An arginine on a helix of the target, an importin N-terminal domain-containing protein from Amphimedon queenslandica, pairs with aspartates from separate helices of a 90-residue minibinder. The structures here, and the verdicts on binding drawn from them, are computed rather than measured.

Target sequence: MSVPWQPEPSALHQIVQLLKESQHSNNETQRTVHERLQTLNQFPDFNSYLAYVMVHLKSEDEPTRSVAGLILKNNVREYYLSFPDQVKSYVKEQCLSAIGDASALIRA

Starting binder: PKTKKVKEAEKKAEAIRKKYIAKFKELAKKKADDKEVKKKMDEADDEFNKLYKEYADPDNPEEAKQIKPVTNFGEMKNGLQAFVDIERLS

In silico complex, binder last:
């Protein structure tokens, strides 16, 4: 029996903080943020976290949700075929949810 | 509390959102290229911007704050693009 993927709260918090830091950059800070994002990109469900923030994390401000969506979009274009199968399914479902059925969006 | 004006803007925004969701589903189904997707994104942006300008009174900034999130299309754009890209890769 498969259980729907859900974010782990501590990991979610760390990812959200990194996304906020990515919005404020000088050259030194931006390089550090880039290296941390590259490290997180190696975790198998990182892109599932990005999809969750983009679609469901309404408690975050719009710029932060937009950064999650932008990184996800770029990762999909470049790496989607390499995502683990569960991550592929979740990302596709969340992107479809963003465009699919507006009347179903409140199931939060 | 929401005014009649804000509620009216919400109804129009929802109608526009439903229209463009259907259009992006069609683009995904036919695996539309980047140029076609961008054109549709720009059309949606234009419609939501027109709705914002119709309802947001520049002399009433508190009301404009209530109208802005109602007419915001930007949050959907990256998800819509990602979905179309996934369909192209499939």
């Amino acid at each position: 029996m498969s259980v729907p993927w859900q974010p782990e709260p501590s990991a979610l918090h760390q990812i959200v903080q990194l996304l906020k830091e990515s919005q404020h950059s000088n050259n030194e800070t931006q390089r550090t943020v880039h290296e941390r994002l590259q490290t997180l990109n190696q975790f198998p469900d990182f892109n599932s976290y990005l999809a969750y923030v983009m679609v469901h994390l309404k408690s975050e401000d719009e710029p932060t949700r937009s950064v999650a969506g932008l990184i996800l979009k770029n990762n999909v274009r470049e790496y989607y075929l390499s995502f683990p199968d569960q991550v592929k399914s979740y990302v596709k479902e969340q992107c479809l949810s963003a465009i699919g059925d507006a009347s179903a969006l409140i199931r939060a | 509390p929401k005014t009649k004006k804000v509620k009216e803007a919400e109804k129009k925004a929802e109608a526009i959102r439903k229209k463009y969701i259907a259009k992006f589903k069609e683009l995904a189904k036919k695996k539309a290229d980047d140029k076609e997707v961008k054109k549709k994104m720009d059309e949606a942006d234009d419609e939501f911007n027109k709705l914002y300008k119709e309802y947001a009174d520049p002399d009433n900034p508190e009301e404009a704050k209530q109208i802005k999130p109602v007419t915001n299309f930007g949050e959907m754009k990256n998800g819509l693009q990602a979905f179309v890209d996934i369909e192209r890769l499939s």

That arginine is Arg77, and its binder partners are Asp34 in helix 2 and Asp85 in helix 4. Helix 4 supplies most of the starting interface, running from the target's charged Glu62 and Arg65, past its nonpolar Val76, Leu96 and Ile99, to its Tyr80 and Leu81. Every edit changes the binder, and each variant is built on and compared with the best design so far.

## Variant 1: Asn72Leu and Asp85Asn

With Asn72Leu in a loop and Asp85Asn in helix 4, predicted binding is much weaker. Asn72 only grazes target Glu62, whereas Asp85 forms a salt bridge with target Arg77. Losing that charge may be costly, but the variant cannot be placed reliably on the target, so its contacts are unknown.

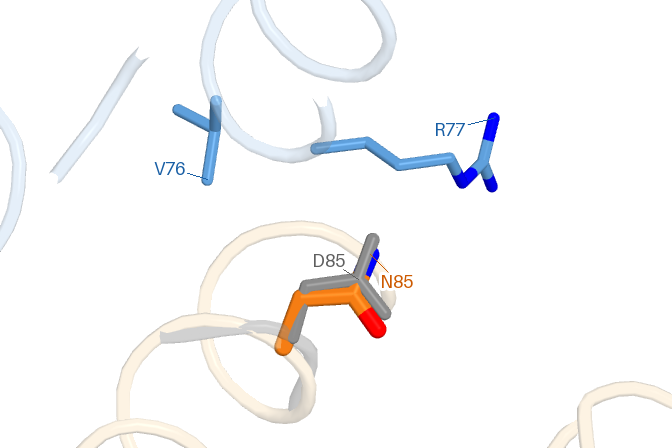
Asp85Asn beside target Val76 and Arg77, with the old side chain gray, the new one orange and target residues blue. These views use one predicted model apiece and draw its polar contacts as dashes; a bond that most other predictions lack is treated as absent in the text.

## Variant 2: Ala82Glu and Phe83Leu

Together, Ala82Glu and Phe83Leu in helix 4 are expected to reduce affinity. Position 82 trades target Val76 for Leu72, Lys73 and Cys95, hydrogen bonding to the Lys73 backbone. Leu83 keeps the phenylalanine's contacts with target Leu96 and Ile99 and adds Cys95. Partly burying a charge, or giving up an aromatic ring, may outweigh these gains.

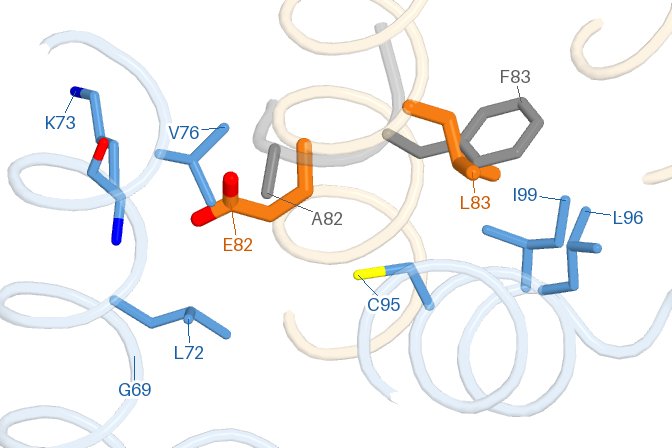
Ala82Glu and Phe83Leu among target Lys73, Val76, Cys95, Leu96 and Ile99.

## Variant 3: Asn78Gln and Ile86Val

Asn78Gln and Ile86Val, also in helix 4, make the design far less likely to bind, by the model. Asn78 hydrogen bonds to the backbone of target Ser66 and rests against Gly69 and Leu70, while Ile86 meets target Val76, Tyr80 and Lys92. No trustworthy binding arrangement emerges afterward, suggesting that side-chain length matters at one or both positions.

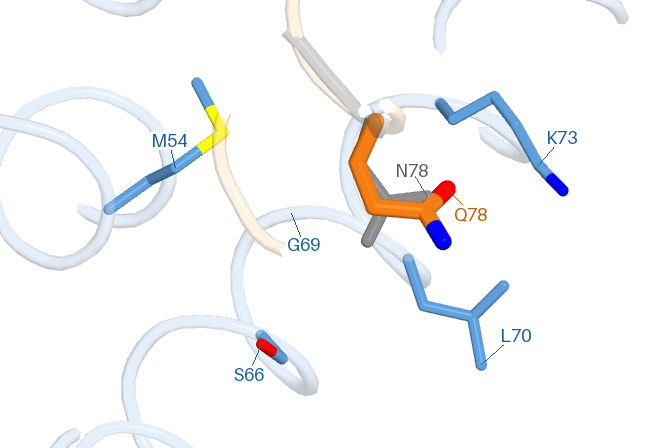
Asn78Gln near target Ser66, Gly69 and Leu70.

## Variant 4: Glu75Arg and Leu89Ala

With Glu75Arg and Leu89Ala, at opposite ends of helix 4, predicted binding is stronger. Glu75 pairs with target Arg65 but sits beside the like-charged Glu62. Arg75 reverses this, bridging to Glu62 while lying near Arg65, and also contacts target Met54 and hydrogen bonds to its backbone. That added anchoring plausibly helps. Ala89 gives up target Tyr80 but keeps Leu81. Both edits carry forward.

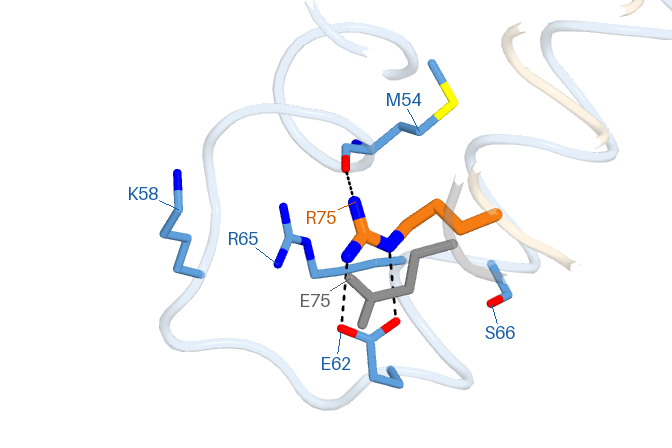
Glu75Arg with target Met54, Glu62 and Arg65.

## Variant 5: Asp85Trp and Ile86Arg

The helix 4 pair Asp85Trp and Ile86Arg is predicted to be severely damaging. The complex is too uncertain to reveal new contacts. Chemically, tryptophan cannot replace the salt bridge to target Arg77, and arginine probably suits the isoleucine's place poorly, between the target's hydrophobic Val76 and Tyr80 and its positive Lys92.

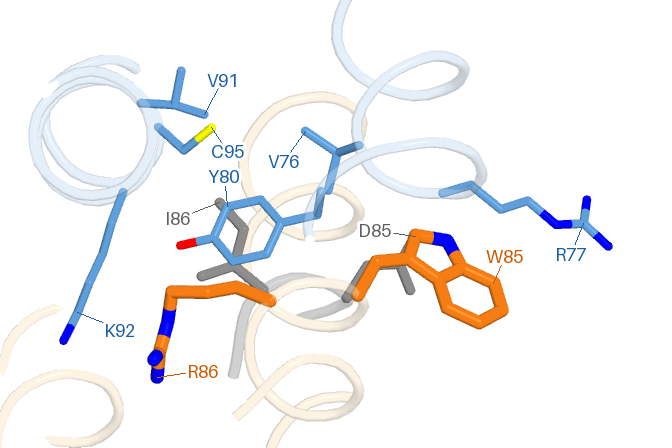
Asp85Trp and Ile86Arg facing target Val76, Arg77, Tyr80 and Lys92.

## Variant 6: Ile21Val and Gly79Ala

Combining Ile21Val in helix 1 with Gly79Ala in helix 4 is expected to enhance affinity. Position 21 touches target Ile99 either way. Gly79 merely skims target Met54, Cys95 and Ile99, whereas alanine settles against Met54. Its methyl group may fill a gap and steady the helix, though neither edit is tested alone. Both are kept.

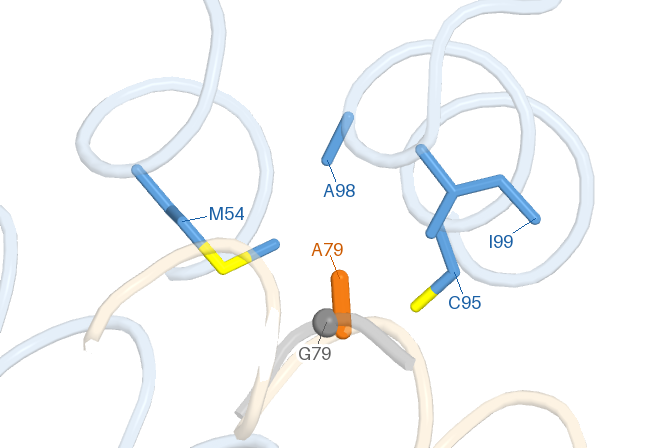
Gly79Ala amid target Met54, Cys95, Ala98 and Ile99.

## Variant 7: Arg75His and Asp85Asn

Arg75His and Asp85Asn in helix 4 leave predicted binding far weaker. Histidine hydrogen bonds to target Glu62 but loses the salt bridge and the hold on Met54. Asn85 still touches target Arg77 and bonds to the Lys73 backbone, without pairing charges. Neutral hydrogen bonds appear to be poor substitutes here.

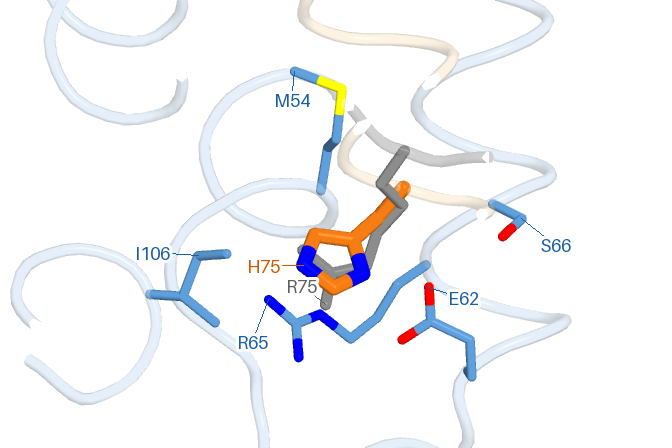
Arg75His beside target Met54, Glu62, Arg65 and Ser66.

## Variant 8: Ala79Leu and Gln81Arg

Ala79Leu and Gln81Arg in helix 4 are predicted to be tolerated, with little net change. Leucine extends beyond target Met54 to Cys95, Ala98 and Ile99. Arg81 keeps the glutamine's contact with target Lys73 but brings positive charge near Arg77, so repulsion may cancel the extra packing. Neither edit is retained.

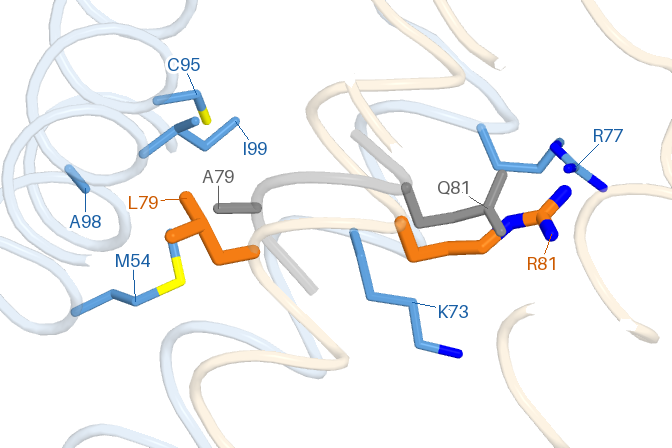
Ala79Leu and Gln81Arg with target Met54, Lys73, Arg77 and Ile99.

## Variant 9: Lys25His and Asp34Tyr

Lys25His in helix 1 and Asp34Tyr in helix 2 are expected to reduce affinity sharply. Position 25 stays peripheral, brushing target Ile99 and Gly100 instead of Asp101. Tyr34 loses the salt bridge to target Arg77, the binder shifts, and its Val21 leaves target Ile99. The missing bridge is a plausible cause.

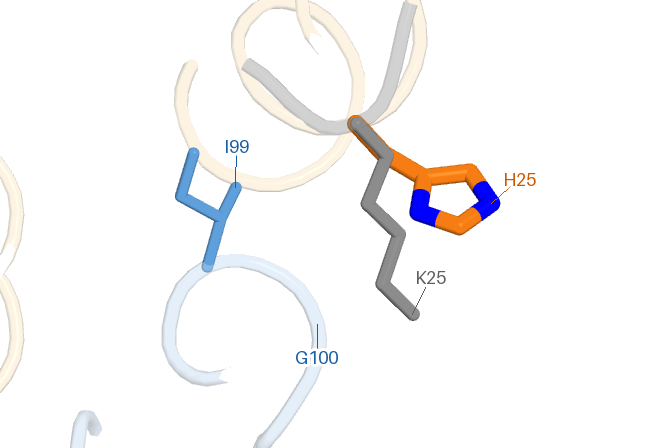
Lys25His near target Ile99 and Gly100, with the old binder overlaid on the new pose.

## Variant 10: Asp34Val and Glu87Ala

A binder carrying Asp34Val in helix 2 and Glu87Ala in helix 4 is less likely to bind, by the model. The original acids pair with target Arg77 and Lys92, respectively, and neither replacement makes lasting contact. These basic target residues seem to favor acidic partners.

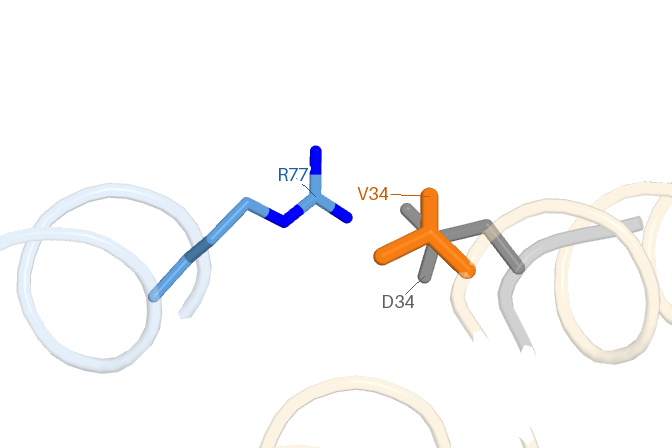
Asp34Val opposite target Arg77.

## Variant 11: Ala22Pro and Gly74Asn

Ala22Pro in helix 1 with Gly74Asn in helix 4 is predicted to be advantageous. Direct contacts hardly explain why: position 22 stays off the target, and Asn74 only just reaches target Ser66. Elsewhere, binder Met76 replaces Val21 against target Ile99, and binder Ala79 gains target Cys95 and Ala98, so the benefit may be indirect. Both edits join the best design so far.

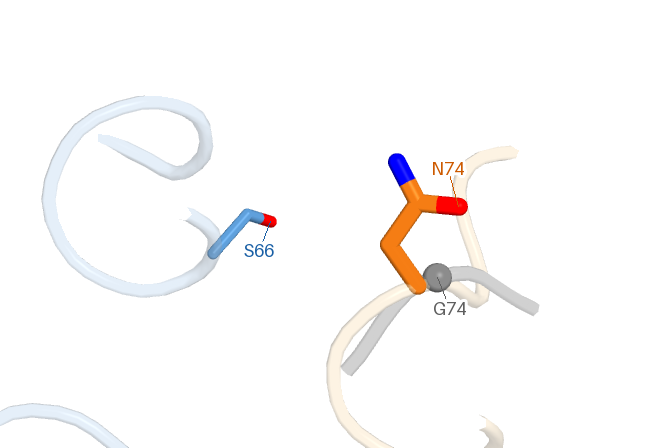
Gly74Asn next to target Ser66.

## Variant 12: Phe24Leu and Ala82Met

After Phe24Leu in helix 1 and Ala82Met in helix 4, predicted binding is weaker. Position 24 loses a faint touch on target Ile99. Met82 keeps target Lys73 and Val76 and adds Met54, Leu72 and Cys95, but binder Asn72 and Arg75 lose their packing against target Glu62. As with glutamate, bulk at 82 may disturb how the helix sits.

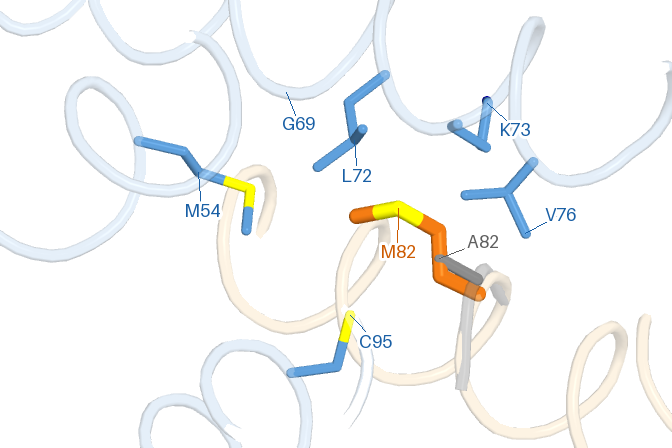
Ala82Met among target Met54, Leu72, Lys73, Val76 and Cys95.

## Variant 13: Arg75Ala and Asp85Leu

In helix 4, Arg75Ala plus Asp85Leu is predicted to be damaging. Alanine scarcely reaches target Met54, Arg65 and Ser66 and cannot pair with Glu62. Leucine lies against target Arg77 without balancing its charge. Either lost salt bridge could account for the decline.

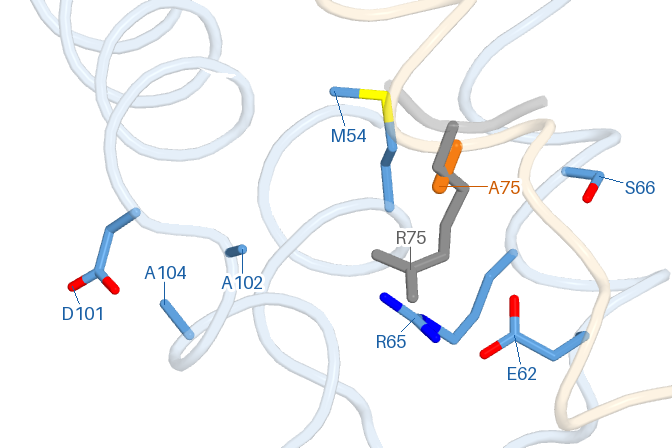
Arg75Ala facing target Met54, Glu62, Arg65 and Ser66.

## Variant 14: Glu10Asp and Arg75Glu

Glu10Asp in helix 1 and Arg75Glu in helix 4 are expected to reduce affinity. Position 10 has no stable target contact in either form. Glu75 bridges to target Lys58 and Arg65 and touches Met54 and Ala98, but forfeits the Glu62 bridge and the Met54 backbone bond. This echoes variant 4, suggesting that arginine's particular interactions are worth more.

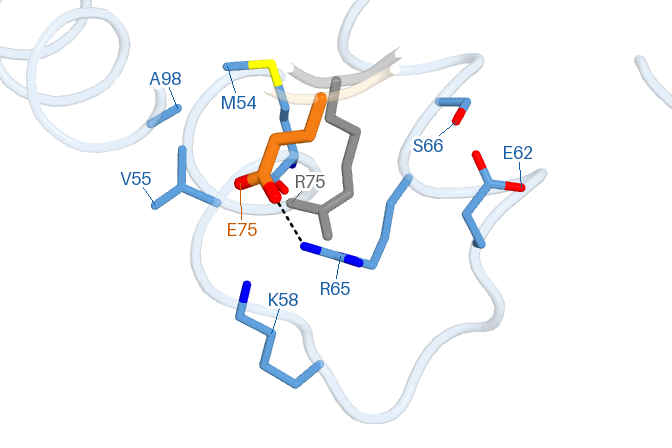
Arg75Glu with target Met54, Lys58, Glu62 and Arg65.

## Variant 15: Arg17Met and Val70Phe

Arg17Met in helix 1 and Val70Phe in helix 3 make binding less likely, by the model. Neither original residue engages the target. Both replacements reach target Ile106, and Met17 also meets target Ala102, while binder Ala79 loses target Ala98. New hydrophobic contacts at the edge may come at the expense of the central fit.

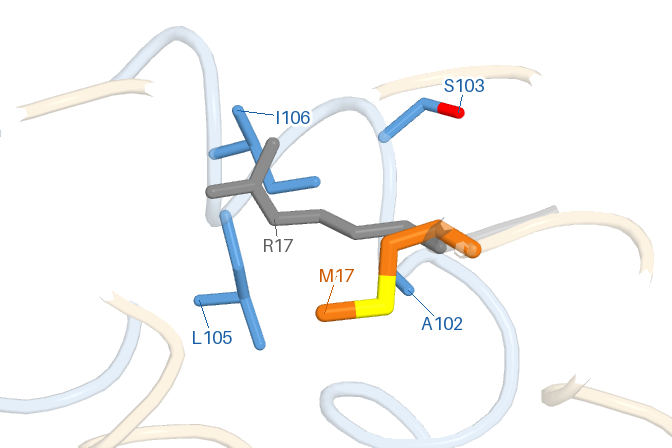
Arg17Met near target Ala102 and Ile106.

## Variant 16: Arg75Ser and Asp85Leu

With Arg75Ser and Asp85Leu in helix 4, predicted binding is weaker. Serine hydrogen bonds to target Glu62 but lacks arginine's charge and its reach to Met54. Leu85 again offers target Arg77 only packing, consistent with a preference for charged partners.

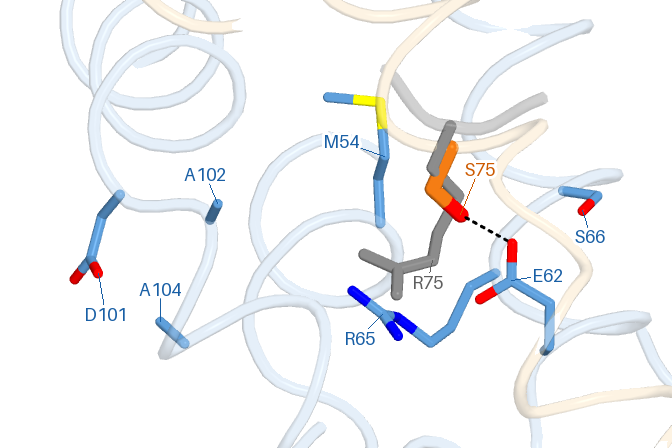
Arg75Ser beside target Met54, Glu62 and Arg65.

## Variant 17: Arg75Asp and Ala79Gly

Arg75Asp and Ala79Gly in helix 4 are predicted to be highly damaging. Aspartate pairs with target Arg65 but loses Met54 and puts negative charge beside Glu62. Glycine gives up the alanine's packing against target Cys95 and Ala98, and the binder shifts. Repulsion and a looser fit may both contribute.

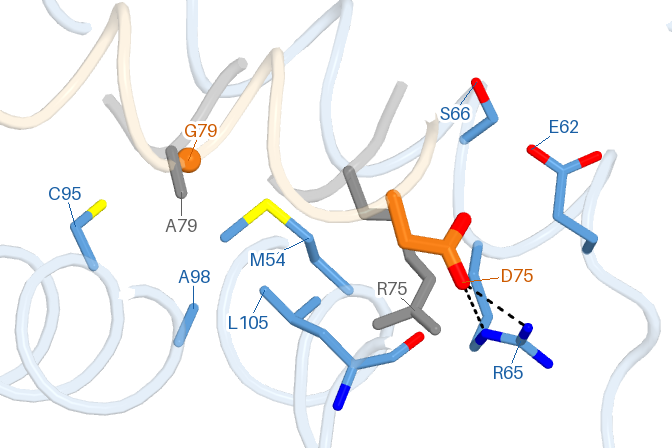
Arg75Asp and Ala79Gly with target Glu62, Arg65, Cys95 and Ala98.

## What the target wants

The best design overall is variant 11, carrying Ile21Val, Ala22Pro, Gly74Asn, Glu75Arg, Gly79Ala and Leu89Ala. Its predicted binding is much stronger than the starting binder's, and its interface is modelled with confidence.

Final binder: PKTKKVKEAEKKAEAIRKKYVPKFKELAKKKADDKEVKKKMDEADDEFNKLYKEYADPDNPEEAKQIKPVTNFNRMKNALQAFVDIERAS

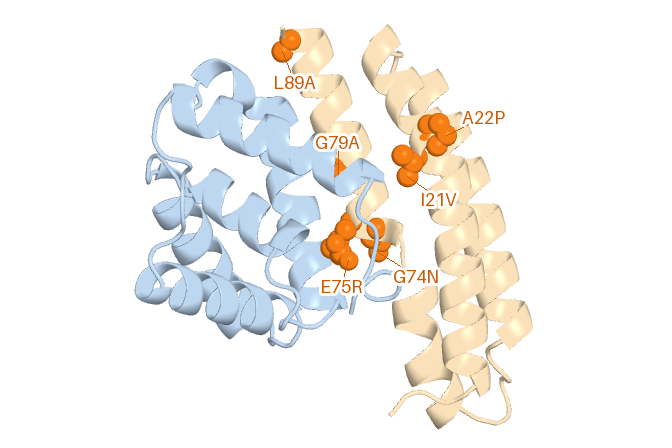
The final complex, with the target pale blue, the binder pale orange and side chains that differ from the start as orange spheres.

The predictions favor an interface carried by binder helix 4, with a nonpolar center flanked by matched charges. Because the edits come in pairs, individual preferences remain inferences. Arginine is favored at 75, where it reaches both target Glu62 and the Met54 backbone. So are aspartates at 34 and 85 for target Arg77, and glutamate at 87 for target Lys92.

In the center, the predictions favor alanine at 79, with leucine tolerated, and a small side chain at 82. They support keeping binder Asn78 against target Gly69 and Leu70, binder Phe83 against target Cys95 and Leu96, and binder Ile86 against target Val76 and Tyr80. They argue against neutralizing the partners of target Arg77, putting a short or acidic residue at 75, and adding bulk or charge at 82 or 86.